Q: What surface of the target does the binder cover?

A: The binder, a nanobody, lies across several strands and adjoining loops of 3-hydroxyacyl-ACP dehydratase from Oligoflexus, where lysines sit among hydrophobic and polar side chains. Every structure and binding verdict here is a prediction drawn from a modeled interface, not a measurement.

Q: The target sequence is: MVDFTAKDIVIAADHPCFAGHFPGHPIFPAVAQIDLVLDLLQKHCNQPLTAVEISKAKFPAPIVPGTTIHVAIKRQDQMVTWQILNSDRIYSTGTLKIAVNSSTQLQ

The starting nanobody is: EVQLVESGGGLVQAGGSLRLSCVASGIDISDDLMAWYRQPPGNERDWVATIWDDDTMYADSVKGRFTVSRDNAKNTLYLQMNSLEPEDTATYYCWDVDSDIWGQGTLVTVSS

Backbone model:
């Protein structure tokens, strides 16, 4: 069972995802949030992982440039629960199904 | 009228236990994203725990000591606090994140 929090991640204003999302009102979109969760989990587990399915998710608040976030991640087998938050807000939470992705073909 | 009311706070010696309750009225919290936050004296609010369905998340400082749970029949959120330490001294708040409703808080004081 994996259970950790990556703290003090700053969502930089020059992040490429903000171009086109949205003129005058930049936000860090849901797909980028999921990619961040997978990146952190892959690094923590030292395994290449892919998302197979999002079971459920909520995005109660937008993440804007310059926001400092914490990403809490729990994993048991193929199931991952994440939450993105700080001292003031909860930005997202949800459940993913993942698969271990390797360069070798599965039998 | 929509309301969250915390109770169960009080004075306890270090190493002791308390169970906080958050009773909801005017809304059904069964499917809601719910959280416990706390505000230590003279400090900002800090996240403690979150529950959505059966999924729970905890701040590192409380992992293994605190347990969040929900009784849907009683429309009540709980926080079981074990192995209390003086740094757990704070006002504890219940928050329904989906409806953006906060309780008024219950004070927990942990003496050494």
């Amino acid at each position: 069972m994996v259970d950790f929090t990556a703290k003090d991640i700053v969502i930089a204003a020059d992040h490429p995802c903000f171009a086109g999302h949205f003129p005058g009102h930049p936000i860090f979109p849901a797909v980028a949030q999921i990619d961040l969760v997978l990146d952190l989990l892959q690094k923590h587990c030292n395994q290449p992982l892919t998302a197979v399915e999002i079971s459920k998710a909520k995005f109660p608040a937008p993440i804007v440039p310059g926001t400092t976030i914490h990403v809490a991640i729990k994993r048991q087998d193929q199931m991952v629960t994440w939450q993105i938050l700080n001292s003031d807000r909860i930005y997202s939470t949800g459940t993913l199904k993942i698969a271990v992705n390797s360069s070798t073909q599965l039998q | 009228e929509v309301q969250l009311v915390e109770s169960g706070g009080g004075l306890v010696q270090a190493g002791g236990s308390l169970r906080l309750s958050c009773v909801a009225s005017g809304i059904d919290i069964s499917d809601d994203l719910m959280a416990w936050y706390r505000q230590p004296p003279g400090n900002e609010r800090d996240w403690v725990a979150t529950i959505w369905d059966d999924d729970t998340m905890y701040a590192d400082s409380v992992k293994g000591r605190f347990t969040v749970s929900r009784d849907n029949a009683k429309n009540t959120l709980y926080l079981q606090m074990n192995s209390l330490e003086p740094e757990d001294t704070a006002t504890y708040y219940c928050w329904d994140v989906d409806s953006d409703i906060w309780g008024q808080g219950t004070l927990v004081t942990v003496s050494s």

Numbering runs sequentially along each chain, not by an antibody scheme. How does the first step, L33→I/M57→W/D100→N in the binder, alter the interaction?

A: L33 in CDR1 rests against target K58 and T93, M57 in CDR2 covers target A72, I73, T81 and Q83, and D100 in CDR3 has no steady partner. The predicted interaction is enhanced, making this the current lead. I33 adds target P60, while W57 trades target I73 for K74 and W82, and N100 stays free. Broader packing may explain the gain, though no single change can take credit.

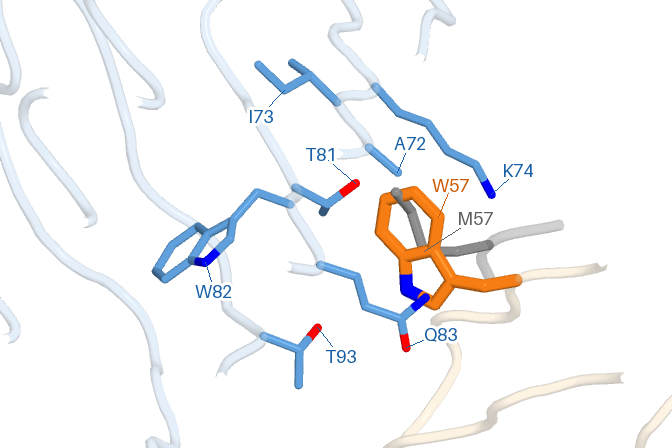
M57→W beside target A72, K74, T81 and Q83, with the old side chain gray, the new one orange and target residues blue. These views use one predicted model apiece and draw its polar contacts as dashes; the discussion ignores those that don't recur across predictions.

Q: Is A35→L/T56→V worth making on that lead?

A: Binder A35 grazes target I90, and T56 makes a backbone hydrogen bond with target K74. Probably not: predicted binding falls sharply, so the pair is dropped. Both contacts persist, but elsewhere the binder loses packing against target P60 and I90 and a salt bridge to K7. That suggests a shifted fit, which either change could cause.

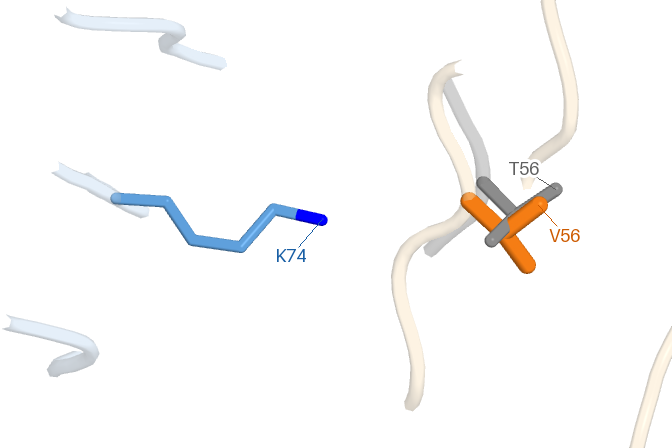
T56→V next to target K74.

Q: What's the binding verdict on T50→F/W52→I?

A: In CDR2, T50 hydrogen-bonds to target Q83 and touches I90, while W52 lies over target K56, A57, K58 and T93. Unfavorable: much weaker predicted binding, and the lead stands. The variant has no reliable placement. Phenylalanine may crowd a small polar site, and isoleucine may be unable to replace a broad ring.

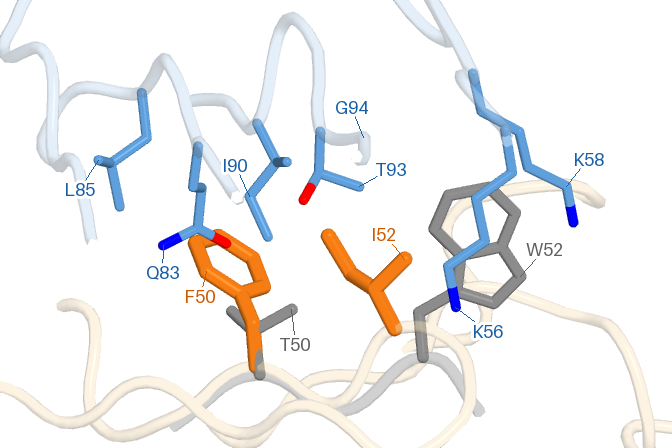
T50→F/W52→I laid onto the earlier design's pose, near target K56, K58, Q83 and I90.

Q: How does D53→E affect the interaction?

A: Binder D53 forms a salt bridge with target K56. The predicted interaction is essentially unaltered, so aspartate stays. Glutamate keeps the bridge and also leans on that lysine, suggesting that charge matters more here than length.

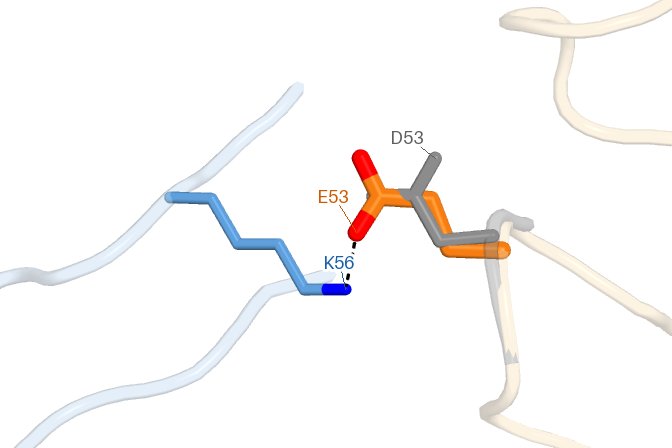
D53→E beside target K56.

Q: Would A35→T/D98→Q be worthwhile?

A: Binder A35 sits at the edge of target I90, and D98 in CDR3 lies against target K58 in a salt bridge. Probably not: a large fall in binding is predicted, and neither change is kept. The pose is too uncertain to read contacts from. Losing the charge opposite the lysine is a plausible cause, but threonine could contribute.

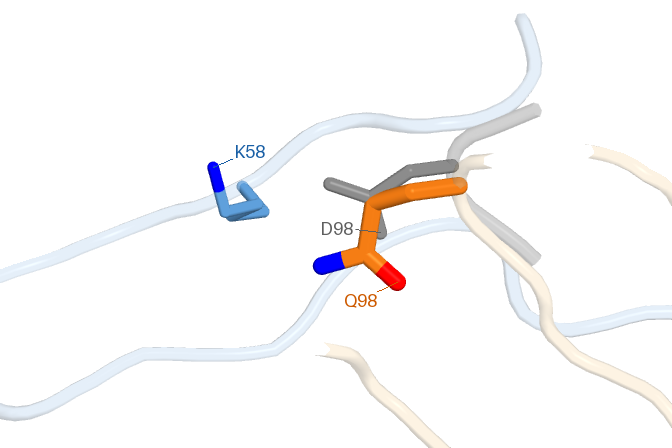
D98→Q with target K58.

Q: What's the verdict on I33→V/W57→D?

A: Binder I33 touches target K58, P60 and T93, and W57 spans target A72, K74 and T81 through Q83. Unfavorable: binding is predicted to be far weaker, leaving the lead in place. No dependable pose emerges. Both changes remove hydrophobic surface, which may leave too little to cover the strands.

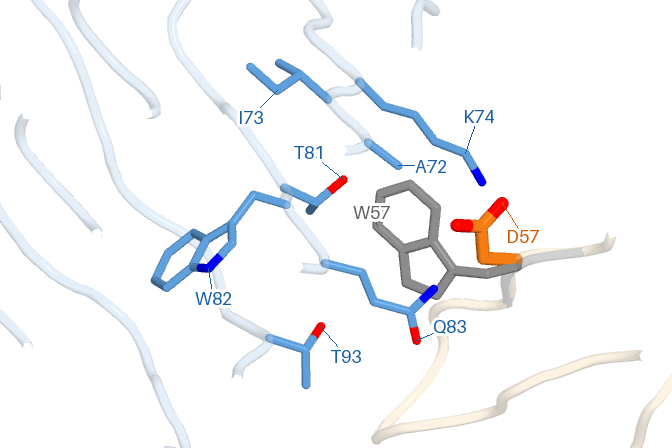
W57→D overlaid on the earlier design's pose, among target A72, K74, T81 and Q83.

Q: What does W57→R alone do to the interaction?

A: The tryptophan covers that same target patch, from A72 and K74 across to Q83. The predicted interaction is greatly diminished, so W57 remains. Arginine reaches the same residues and adds hydrogen bonding to target T81, but binder T50 leaves target I90 and binder D55 loses its bridge to target K56. A flexible, positive side chain near target K74 probably suits this patch less than a flat ring.

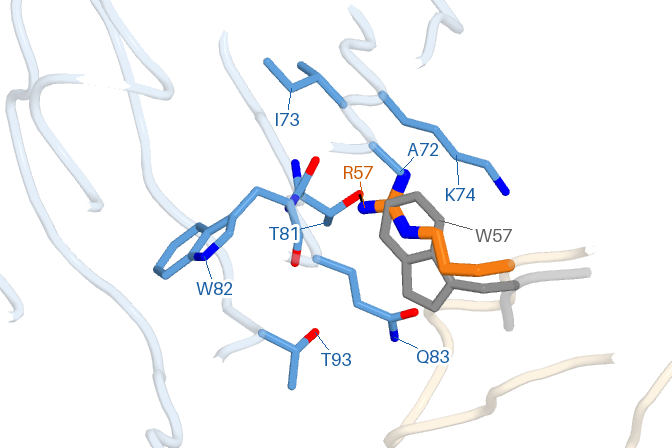
W57→R among target A72, K74, T81, W82 and Q83.

Q: I'm thinking about D53→I/D98→Y. Worth it?

A: These aspartates pair with target K56 and K58, respectively. Probably not: predicted binding drops steeply, and the lead keeps both. I53 only brushes its lysine, and Y98 finds no lasting contact. The lost salt bridges are the likely cause, though this step cannot separate their effects.

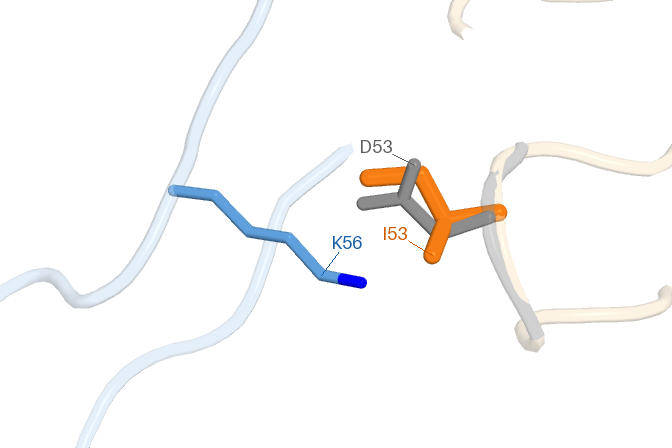
D53→I next to target K56.

Q: And the verdict on A35→G?

A: The alanine makes only glancing contact with target I90. Indifferent: no real change in binding is predicted, so A35 stays. Glycine gives up that contact, while binder W95 picks up target R89. The methyl group seems to contribute little.

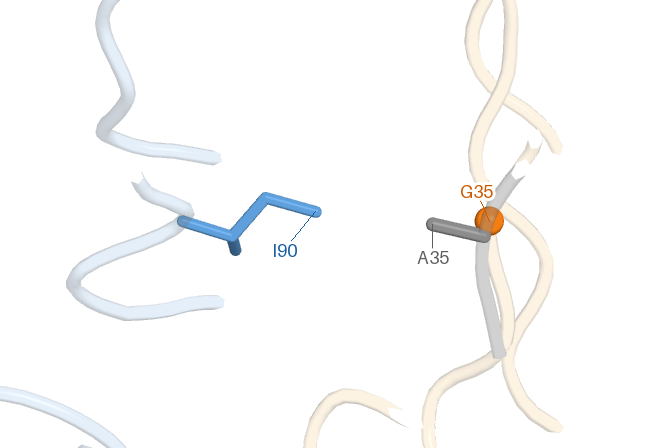
A35→G near target I90.

Q: How does W95→F alter the interaction?

A: W95 in CDR3 rests on target I90. The predicted interaction is enhanced, and this becomes the current lead. F95 has no steady target contact, so the contacts don't explain the gain. Perhaps a smaller side chain lets its neighbors settle more easily.

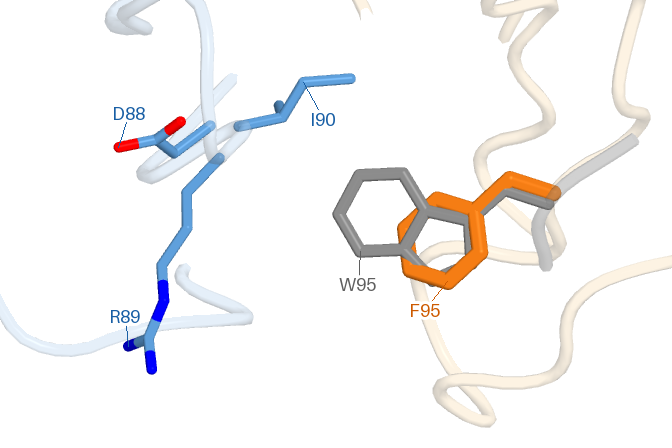
W95→F beside target D88, R89 and I90.

Q: Is D32→G/I33→T worth a try?

A: In CDR1, D32 skims target K58, and I33 sits against target K58, P60 and T93. Probably not: binding is predicted to fall a long way, so both are set aside. G32 still skims the lysine, but T33 loses target P60 and scarcely reaches the others. Binder W52 also loses target K56 and A57. Thinner hydrophobic packing may outweigh the polar contacts gained elsewhere, and glycine may loosen the loop.

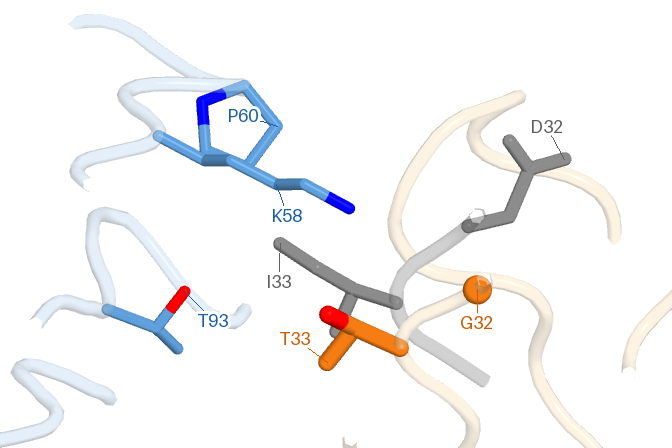
D32→G/I33→T with target K58, P60 and T93.

Q: What's the binding verdict on T50→Y/W57→T?

A: Binder T50 engages target Q83 and I90, while W57 now covers target A72 through K74 and T81 through Q83. Unfavorable: far weaker binding is expected, and the lead is unchanged. The variant cannot be placed with confidence. Crowding at binder position 50, lost coverage at 57, or both could be responsible.

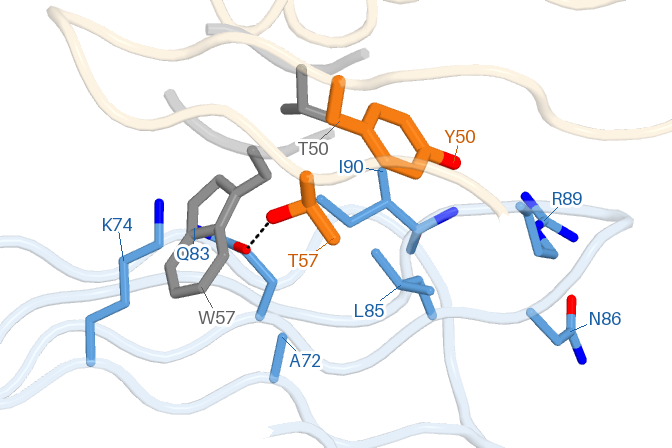
T50→Y/W57→T among target A72, K74, Q83, L85 and I90.

Q: How does I33→L/W57→M/S99→N affect the interaction?

A: Binder I33 meets target K58, P60 and T93, W57 covers the patch around target K74 and Q83, and binder S99 has no steady partner. The predicted interaction is diminished, so the lead holds. L33 retains only target T93, M57 misses target K74 and Q83, and N99 stays free. Since this restores two starting residues, it suggests that I33, W57 or both helped in the first step.

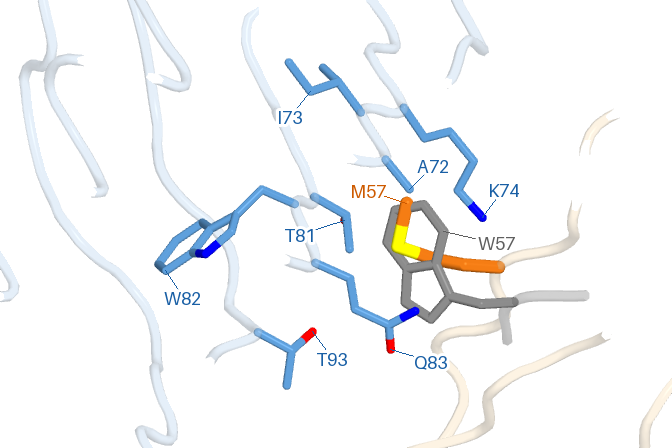
W57→M beside target A72, I73, K74, T81 and Q83.

Q: Is D98→Y worth making by itself?

A: Binder D98 holds target K58 through packing and a salt bridge. Probably not: a large loss of binding is predicted, and aspartate stays. No trustworthy pose results. This step isolates the position, and suggests that an aromatic ring cannot stand in for the compact negative charge.

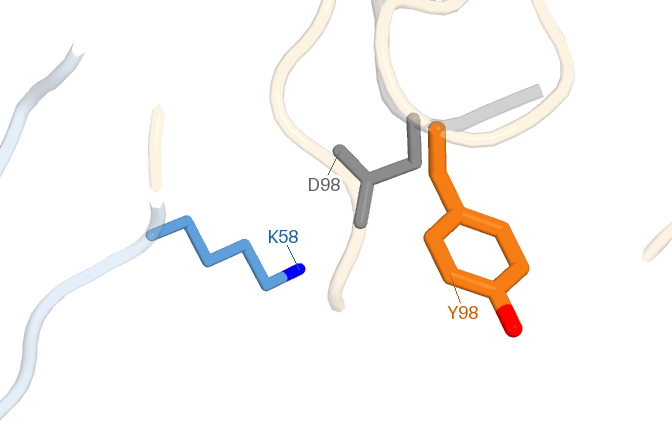
D98→Y laid onto the earlier design's pose, next to target K58.

Q: What's the verdict on F95→M/V97→A?

A: In CDR3, F95 lacks a steady contact, and V97 touches target P60 and I90. Favorable: stronger binding is predicted, making this the current lead. M95 and A97 both meet target I90, as does binder I33, while framework Y37 gains a hydrogen bond to the target N86 backbone and rests on target S87. Slimmer side chains may let this target loop fit more snugly, though the credit belongs to the pair.

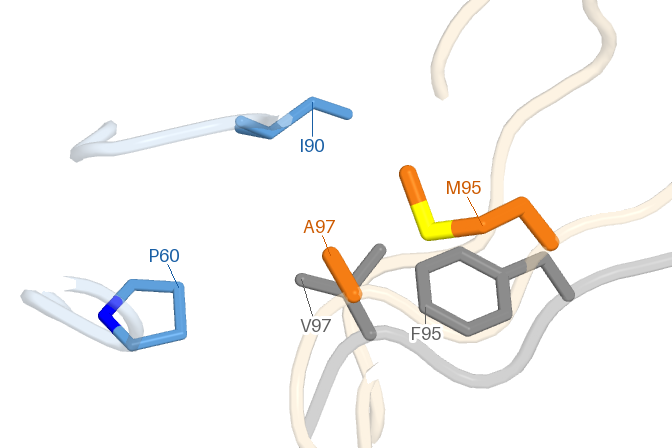
F95→M/V97→A with target P60 and I90.

Q: How does A35→L alter the interaction on this lead?

A: Binder A35 still just reaches target I90. The predicted interaction is about the same, so alanine stays. Leucine settles against I90, but binder T50 and M95 lose their contact with it, apparently an even trade. This points toward T56→V as the trouble in the earlier pair, although the surrounding design differs.

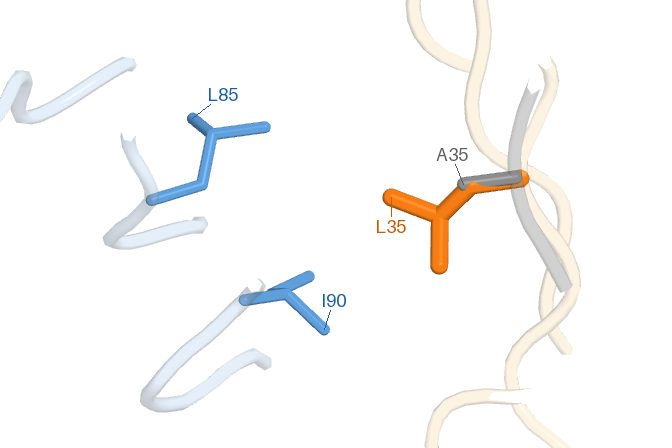
A35→L near target L85 and I90.

Q: Which design comes out best overall?

A: The one carrying L33→I/M57→W/W95→M/V97→A/D100→N. It is predicted to bind far better than the start, with a confidently modeled interface.

Its sequence is: EVQLVESGGGLVQAGGSLRLSCVASGIDISDDIMAWYRQPPGNERDWVATIWDDDTWYADSVKGRFTVSRDNAKNTLYLQMNSLEPEDTATYYCMDADSNIWGQGTLVTVSS

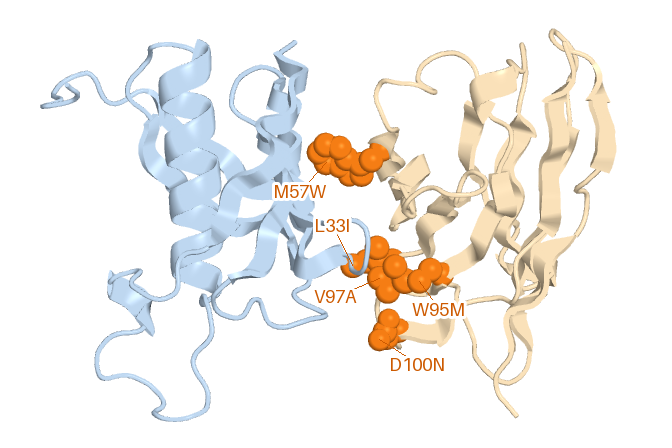
The whole final complex, with the target pale blue, the binder pale orange and side chains that differ from the start as orange spheres.

Q: What does this target want from a binder?

A: The predictions favor acidic side chains facing its lysines: binder D98 at target K58, and binder D53 and D55 at target K56, with glutamate tolerated at 53. They also favor broad hydrophobic cover over the strands, from binder I33, W52 and W57, around a small T50 that hydrogen-bonds to target Q83. The evidence for binder positions 33, 50 and 52 comes only from combined changes.

Near target I90, they favor modest bulk, as in binder M95 with A97, while position 35 tolerates several sizes. Framework Y37 and R45 meet the adjoining target loop from N86 to D88. The predictions argue against removing the acids, putting either charge at binder position 57, shrinking the side chains that cover the strands and, less certainly, placing an aromatic ring at 50 or valine at 56.